The binder covers a sheet-like face of the target, where strands present a greasy band of aromatic and aliphatic side chains, with polar and charged residues along the edges and in the neighboring loops. The target is a YetF domain-containing protein from Bacillales, and the binder is a nanobody that reaches it with three variable loops (CDR1, CDR2 and CDR3) and part of its framework. Structures and changes in binding alike are computed here; none has been measured.

Target sequence: MPSKGVSVPVTLIRDGEVLWEEIIDMGFNESLLKSQLNTQNIIDYKDVFIAEWLQGDGLFLQLFKN
Starting nanobody: QVQLVESGGGLVQAGGSLRLSCAASGITLSTGVVGWYRQAPGKERELVAGIASSDGYIYYADSVKGRFTISRDNAKNTVYLQMNSLKPEDTAVYYCAANKRSAPIRNYWGQGTQVTVSS

Here is the predicted structure of the unmutated complex.
């Protein structure tokens, strides 16, 4: 049995589409999402295959072209 | 230290099959997003198949749908790409890639494995 307090990743972008319900449910906003993507030089959501957020760890990111 | 090692490439005739492997150390593939990319000469490196850990979502590029299958073996920390019905246009260096979940977020790449499909 896993211990208490283990966070699970939340998918924020899939196939170039932002999952806005997840952004809102996490208490994020577009400004914060853009800030996190900009640290990796990503401007256009359509370039992103998958973005996943894990509280305490940050954004996990894969692009369609790299 | 993170290391991704691709293997299984080679020369094969059109219509043939190859199975690529991506073995990882220093990073757990079952908890991240893993992608197979390919780069043909003079072209950008492009995602051909990917698998997400959070919900098991699987992506295939249109050019490989129905011919390529991505899978993983969590016990071996290894991701595979089964390539069937190979065509000359599949000729490329194939790379696996994964991101580490800790800050700073980094893309890790293997050295690549050459796939050459002759007609």
């Amino acid at each position: 049995m896993p211990s208490k307090g283990v966070s699970v990743p939340v998918t924020l972008i899939r196939d170039g589409e932002v999952l806005w319900e997840e952004i809102i449910d996490m208490g994020f906003n577009e400004s914060l999402l853009k800030s996190q993507l900009n640290t990796q030089n990503i401007i256009d959501y359509k370039d992103v295959f998958i973005a996943e957020w894990l509280q305490g760890d940050g954004l996990f990111l894969q692009l369609f072209k790299n | 230290q993170v290391q991704l090692v691709e293997s299984g490439g080679g020369l094969v005739q059109a219509g043939g099959s190859l199975r690529l492997s991506c073995a990882a150390s220093g990073i757990t593939l079952s908890t991240g997003v893993v992608g197979w990319y390919r780069q043909a000469p003079g072209k950008e490196r492009e995602l051909v198949a990917g698998i997400a850990s959070s919900d098991g979502y699987i992506y295939y590029a249109d050019s490989v749908k129905g011919r390529f299958t991505i899978s993983r073996d969590n016990a071996k920390n290894t991701v595979y790409l089964q390539m069937n019905s190979l065509k000359p246009e599949d000729t490329a260096v194939y790379y696996c890639a994964a991101n580490k979940r800790s800050a700073p977020i980094r893309n890790y790449w293997g050295q690549g494995t050459q796939v050459t499909v002759s007609s």

Residues are counted sequentially along each chain, not by an antibody scheme. In the starting design, binder V33 in CDR1 sits on target F49, I50, F60 and Q62. In CDR2, binder D55 forms a salt bridge with target R14, while Y57 lies against R14, D15 and F49. In CDR3, binder N99 and I105 both touch target F60, and R101 pairs with target E52. Framework residues R45 and L47 add backbone hydrogen bonds to target N66 and F64.

The first design carries D55I+Y59H+I105T. In the start, binder D55 holds its salt bridge with target R14, Y59 rests on F49 and F64, and I105 covers L59 and F60. The design comes out ahead in the prediction and becomes the current lead, carrying all three mutations forward. I55 now lies against T11 and R14, H59 keeps both aromatic contacts and adds a hydrogen bond to D15, and T105 hydrogen-bonds D57 through both side chain and backbone while touching L54. A small polar residue probably suits the neighborhood of D57 better than isoleucine does, but the three changes arrive together and their shares can't be separated.

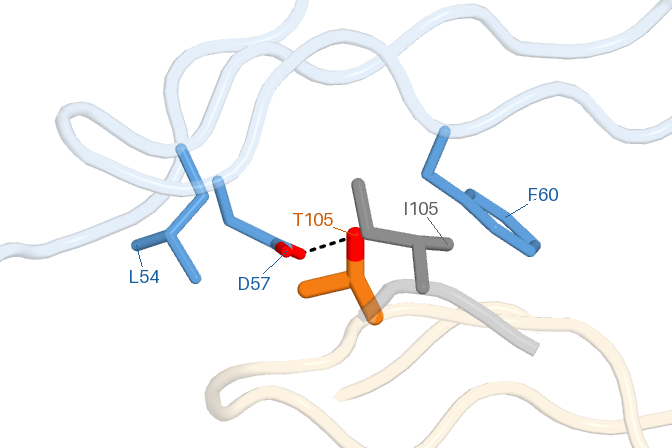
Close-up of I105T, with the old side chain in gray, the new one in orange and target residues L54, D57 and F60 in blue; the old binder is laid onto the new pose. Throughout, dashed lines are the polar contacts of just the one model drawn; the text goes by what most predictions agree on, which may be fewer bonds.

Next comes S54T+Y57R+P104A+T105R. In the lead, binder S54 lightly meets target T11 and E52, Y57 covers R14, D15 and F49 with a hydrogen bond to D15, P104 grazes D57, and T105 has the D57 bonds just described. This design is predicted to bind far worse, and the lead stays. The model finds no placement it can trust, so there are no new contacts to read. One possible factor is that Y57R sets a positive charge near target R14, although D15 next door would attract it.

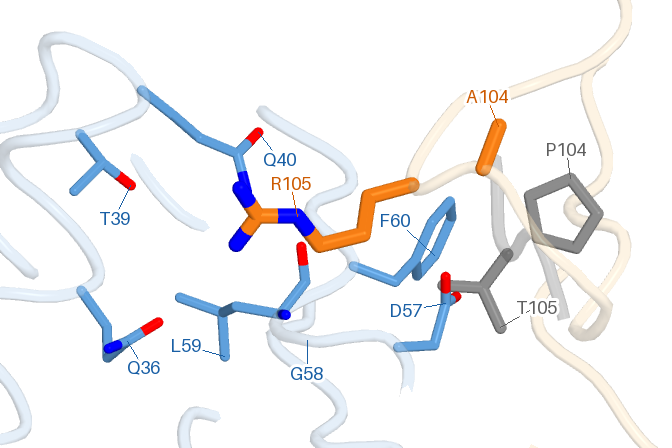
Close-up of T105R and P104A, with the variant laid onto the earlier design's pose, beside target residues Q36, T39, Q40, D57, G58, L59 and F60.

G50S+A97M+N99V+S102L changes one CDR2 residue and three in CDR3. Binder G50 only brushes target F49, A97 gives a backbone hydrogen bond to Q62, N99 touches F60 and hydrogen-bonds E52, and S102 skims L54. By the score the design is far inferior, and it is dropped. It does gain contacts: S50 bonds to Q62, L102 covers L54 and D57, and R101 adds a salt bridge with D57. Yet V33 loses F49 and I50, and V99 keeps F60 but not E52. Valine's side chain cannot hydrogen-bond, which may be part of the cost.

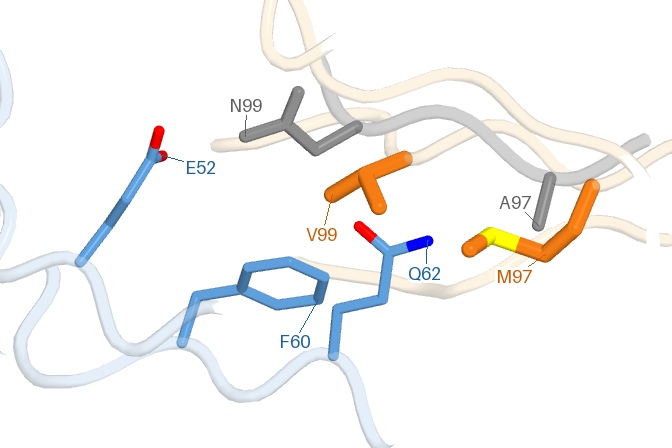
Close-up of N99V and A97M beside target residues E52, F60 and Q62.

A single mutation follows, V33D, in the middle of the CDR1 contact. Binder V33 lies against target F49, I50, E52, F60 and Q62. Predicted affinity is much lower, and the lead is unchanged. No dependable pose emerges. Because V33D stands alone, the loss belongs to it: a negative charge likely fits poorly among greasy side chains and close to the acidic E52.

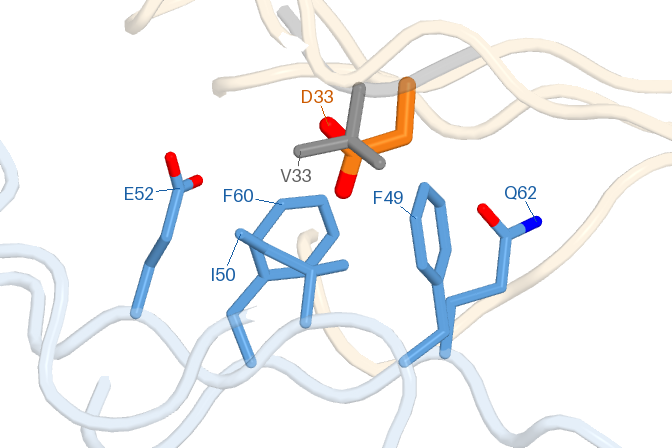
Close-up of V33D beside target residues F49, I50, E52, F60 and Q62.

Y57A+A98S+N107R touches CDR2 and CDR3 together. Binder Y57 still spans target R14, D15 and F49, A98 makes slight contact with Q62, and N107 covers F60 and Q62 with a hydrogen bond to Q62. The design falls far behind in the prediction, and again the pose is too uncertain to interpret. Alanine is too small to replace tyrosine's broad contact or its bond to D15, a plausible contributor, though N107R could matter as much.

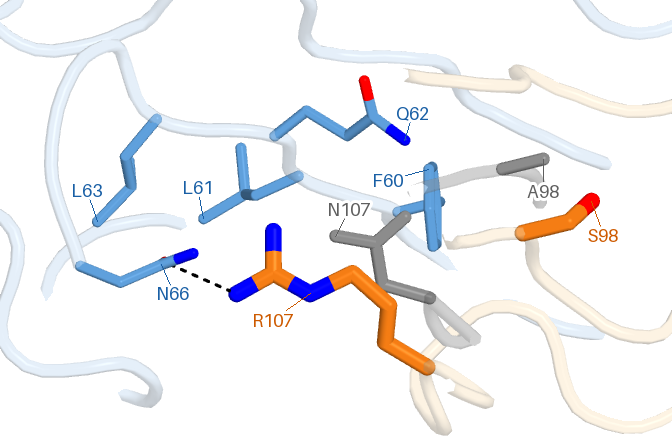
Close-up of N107R and A98S beside target residues F60, L61, Q62, L63 and N66.

N107P is tested by itself. The asparagine it replaces touches target F60 and Q62 and hydrogen-bonds Q62. This design is superior by the score and becomes the current lead, so N107P is kept. P107 still rests on Q62, while binder N99 now hydrogen-bonds both Q62 and the backbone of L61, and R101 reaches L54. In exchange, V33 leaves F60 and Y37 leaves N66. The gain belongs to N107P; perhaps the lost bond costs little because N99 now gives polar Q62 a partner.

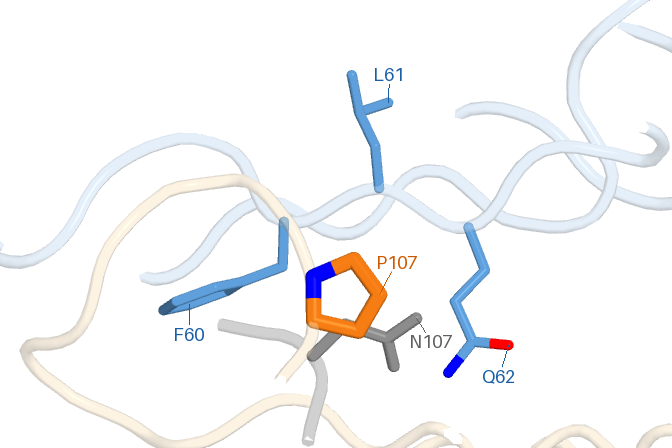
Close-up of N107P beside target residues F60, L61 and Q62.

V34I+N99G+A103R is built on that lead. Binder V34 barely meets target Q62, N99 touches F60 and bonds to Q62 and the backbone of L61, and A103 skims F60. The design is predicted to bind worse, and the lead holds. G99 retains only a trace of contact with F60, and R103 just reaches D57. The backbone bonds from V33 and A97 to Q62 vanish too. Glycine has no side chain to bond with, so N99G is a likely contributor, not a proven one.

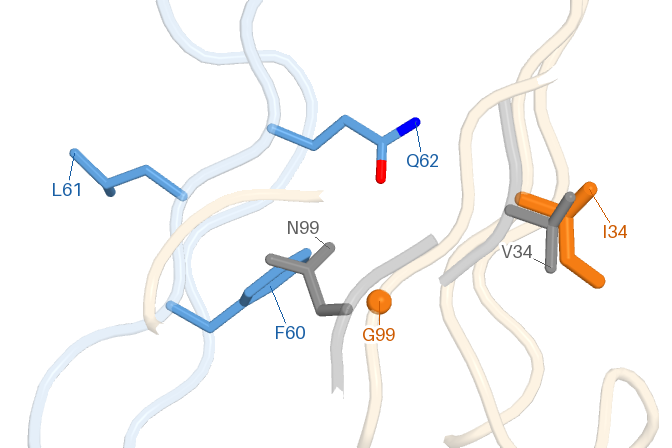
Close-up of N99G and V34I beside target residues F60, L61 and Q62.

With T28V+S102R+R106T, the first site has no steady contact with the target. Binder S102 hydrogen-bonds target D57, and R106 bonds to both the side chain and the backbone of Q40. The design comes out behind in the prediction. V28 still touches nothing steadily, R102 only grazes D57 and F60, and T106 makes faint contact with Q40 and L61. Threonine is shorter than arginine, and the lost Q40 bonds may explain part of the drop.

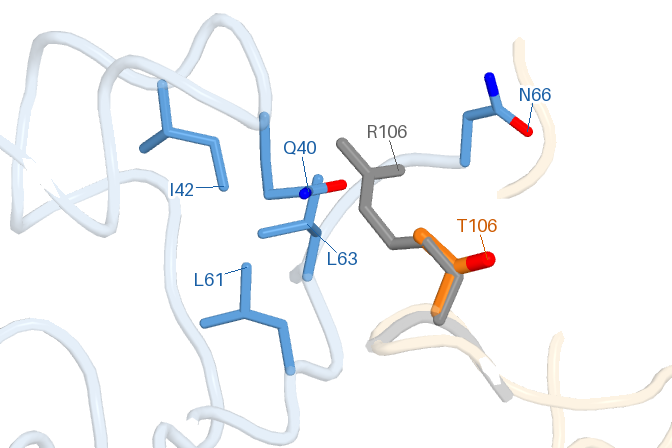
Close-up of R106T beside target residues Q40, I42, L61, L63 and N66.

Y57R+S102F+P107T returns to position 57. Binder Y57 bonds to target D15 and covers R14 and F49, S102 bonds to D57, and P107 rests on Q62. Predicted affinity is far lower, and the lead remains. The interface can't be modelled with confidence. As before, a positive charge near R14 may be unwelcome, but S102F and P107T share the result.

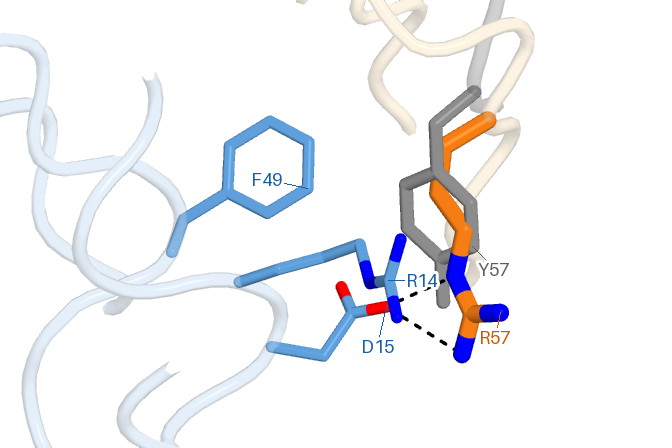
Close-up of Y57R beside target residues R14, D15 and F49.

The mutations in the next design are V33T+N99H+S102K+R106A. Binder V33 covers target F49, I50, E52 and Q62, N99 touches F60 and bonds to Q62 and the L61 backbone, S102 bonds to D57, and R106 bonds to Q40. By the score the design is inferior. T33 keeps most of its surface and gains a hydrogen bond to E52; H99 keeps F60 and the L61 backbone bond; K102 meets D57 through its backbone. A106, however, touches nothing steadily. Alanine cannot replace arginine's polar contacts with Q40, the clearest loss here.

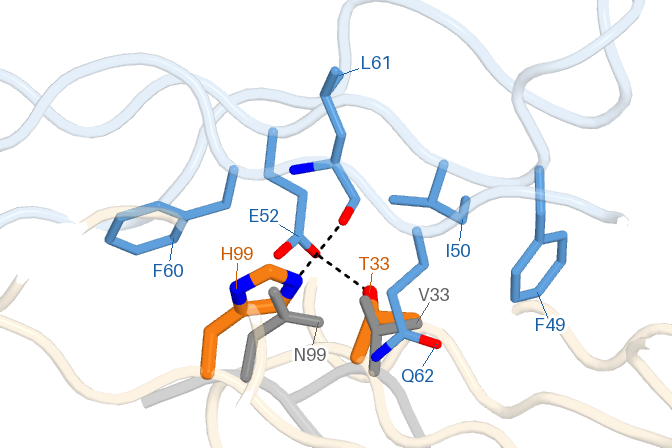
Close-up of V33T and N99H beside target residues F49, I50, E52, F60, L61 and Q62.

A52E+S102D+P107V puts two acidic residues into the binder. In the lead, A52 sits on target I50, S102 bonds to D57, and P107 rests on Q62. The design is predicted to bind far worse. E52 of the binder still covers I50 but comes close to E52 of the target, a like charge. D102 loses steady contact, V107 shifts to F60, and S54 gives up its bond to target E52. Repulsion between the two glutamates is a reasonable suspect, with the other changes also in play.

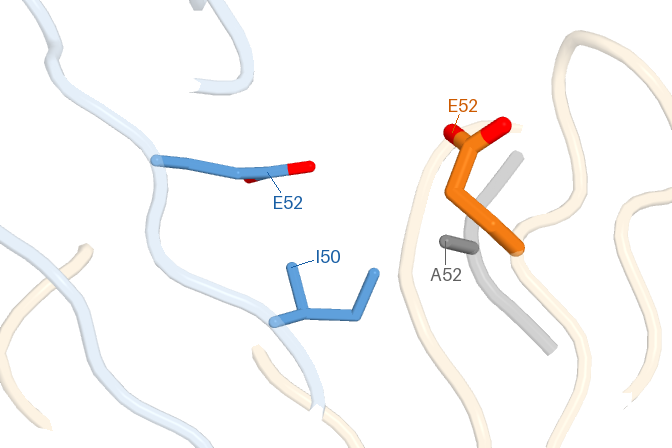
Close-up of A52E beside target residues I50 and E52.

S54N is a lone change in CDR2. Binder S54 hydrogen-bonds target T11 and E52. The prediction puts this design level with the current lead, so the lead is retained. N54 keeps the T11 bond, loses E52, and adds a bond to the backbone of P9 along with contact against that proline. One polar partner seems to be traded for another, which would fit the unchanged result.

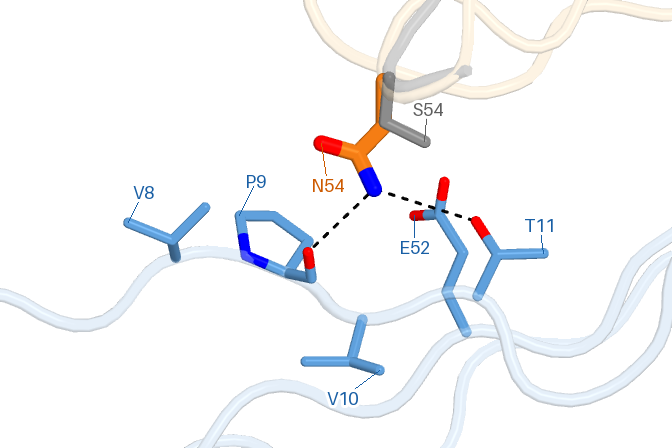
Close-up of S54N beside target residues V8, P9, V10, T11 and E52.

V34I+S102G+A103S+R106Y spans CDR1 and CDR3. Binder V34 and A103 make only light contact, with target Q62 and F60 respectively, while S102 bonds to D57 and R106 bonds to Q40. Predicted affinity is lower. I34 and S103 change little, G102 bonds to D57 through its backbone, and Y106 keeps the Q40 backbone bond while covering L61 and L63. The contacts look largely preserved and don't clearly explain the drop.

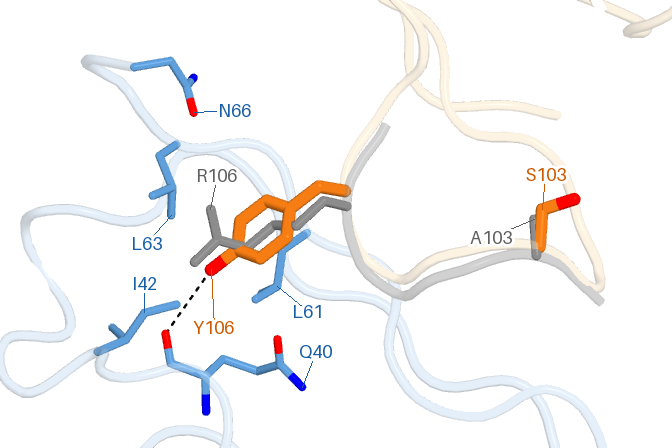
Close-up of R106Y and A103S beside target residues Q40, I42, L61, L63 and N66.

V34I+S54G+H59Y+A103S includes a return to the original tyrosine at 59. Binder V34 and A103 are again marginal, S54 bonds to target T11 and E52, and H59 bonds to D15 while covering F49 and F64. The design falls behind the lead in the prediction. G54 has no steady contact, Y59 keeps the two phenylalanines but not D15, and S103 drifts free. Losing polar contacts probably hurts, most simply at S54G, where glycine has no side chain to offer.

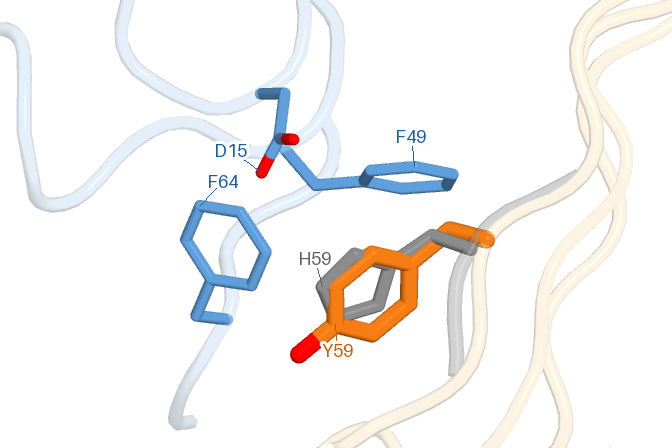
Close-up of H59Y beside target residues D15, F49 and F64.

S54K+A98P+N99S changes CDR2 and the early part of CDR3. Binder S54 bonds to target T11 and E52, A98 lightly meets Q62, and N99 touches F60 and bonds to Q62 and the L61 backbone. The design is far inferior by the score, with no reliable placement. Lysine should be attracted to E52, so simple charge does not explain the failure. Serine is shorter than asparagine and may not reach both N99 partners, but nothing here isolates it.

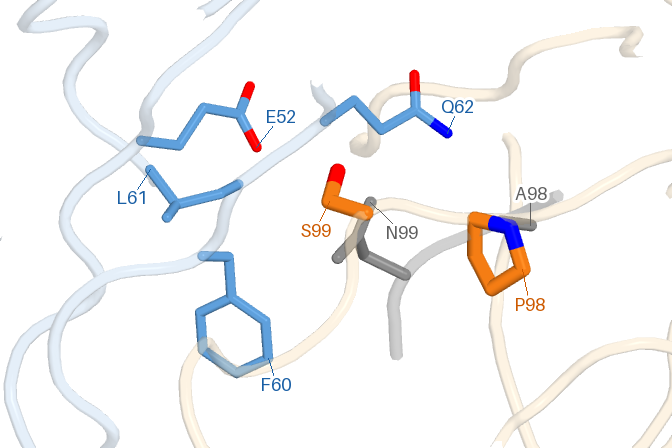
Close-up of N99S and A98P beside target residues E52, F60, L61 and Q62.

Y57I+N99G+P104L+P107V replaces several contact residues at once. Binder Y57 bonds to target D15 and covers R14 and F49, N99 has its F60, L61 and Q62 contacts, P104 grazes F60, and P107 rests on Q62. The prediction places this design far behind, and its pose is not trustworthy. Isoleucine has bulk but no polar group for D15, which may add to the loss of N99's side chain.

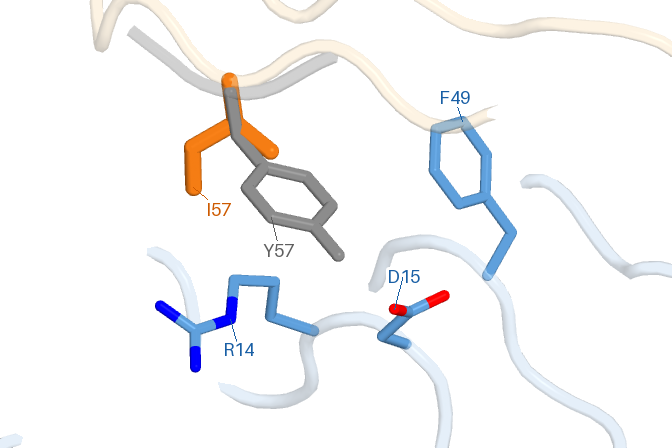
Close-up of Y57I, with the variant laid onto the earlier design's pose, beside target residues R14, D15 and F49.

Y57H+S102R+A103R+R106T revisits four positions. Binder Y57 covers target R14, D15 and F49 and bonds to D15; S102 bonds to D57; A103 skims F60; R106 bonds to Q40. The design is predicted to bind better and becomes the current lead, with all four mutations retained. H57 keeps R14 and the D15 bond but gives up F49. R103 lies against D57 and bonds to its backbone, R102 stays marginal, and T106 barely meets Q40. H59 also loses its bond to D15. A positive R103 beside the negative D57 is a likely help, though no single change can claim the gain.

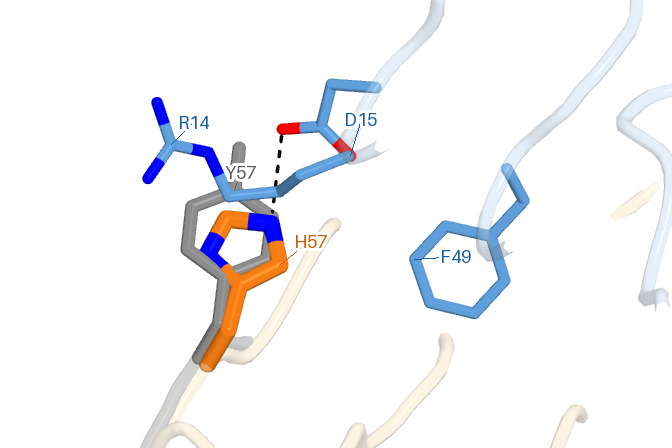
Close-up of Y57H beside target residues R14, D15 and F49.

V34L+G50Q+I51M enlarges or reshapes three residues at the edge of the contact. Binder V34 lightly meets target Q62, and both G50 and I51 just touch F49. The design is predicted to bind far worse, so the lead stands. No confident arrangement is found. Glutamine is much larger than glycine, and position 50 may have little room for it, but the other two changes could contribute.

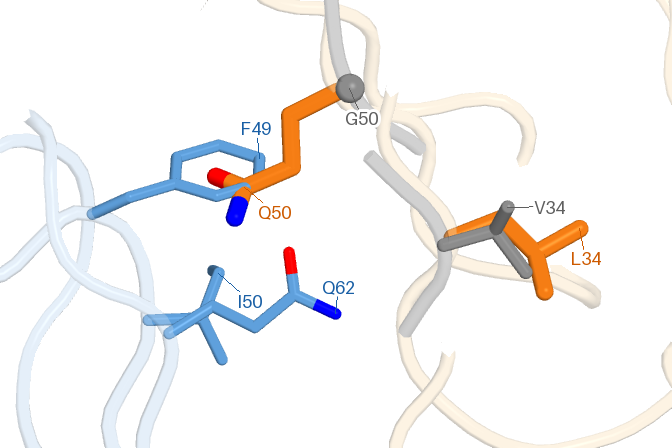
Close-up of G50Q and V34L, with the variant laid onto the earlier design's pose, beside target residues F49, I50 and Q62.

The best design overall is therefore the one that introduced Y57H+S102R+A103R+R106T. Relative to the start it carries D55I, Y57H, Y59H, S102R, A103R, I105T, R106T and N107P, and its predicted affinity is far higher.

Final nanobody: QVQLVESGGGLVQAGGSLRLSCAASGITLSTGVVGWYRQAPGKERELVAGIASSIGHIHYADSVKGRFTISRDNAKNTVYLQMNSLKPEDTAVYYCAANKRRRPTTPYWGQGTQVTVSS

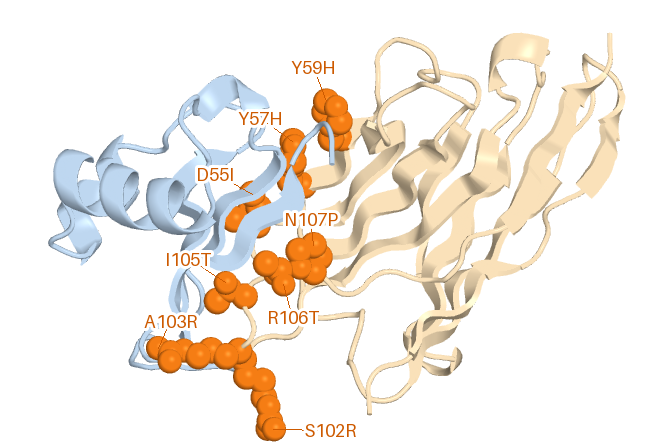
The whole final complex, with the target in pale blue, the binder in pale orange and the side chains that differ from the start as orange spheres.

What does this target want from a binder? The predictions favor a compact, uncharged residue at binder position 33, against target F49, I50 and Q62; valine serves well, and aspartate alone is very costly. Position 52 also faces I50, and small alanine looks safer there than glutamate, which nears target E52.

Position 57 needs a ring that can also hydrogen-bond D15. Tyrosine and histidine both do this, while designs with alanine, isoleucine or arginine there all fall far behind, always alongside other changes. At 54, a small polar residue suits T11: serine and asparagine score alike. Histidine at 59 and isoleucine at 55 belong to the best design, but neither has been tested alone.

In CDR3, asparagine at 99 is worth keeping for its bonds to Q62 and the L61 backbone; every design that replaces it loses ground, though never by that change alone. R101 pairs with acidic E52 in the final model. Near D57, threonine at 105 and arginine at 103 appear in the best design, yet arginine at 103 also appears in a weaker one, so its value may depend on its surroundings. Proline at 107 has the clearest support, having improved the prediction by itself.

The things to avoid are acidic residues facing E52, loss of the polar side chain at 99, and, more tentatively, added bulk at glycine 50. These are what the predictions favor, and whether any of these designs truly binds remains unknown.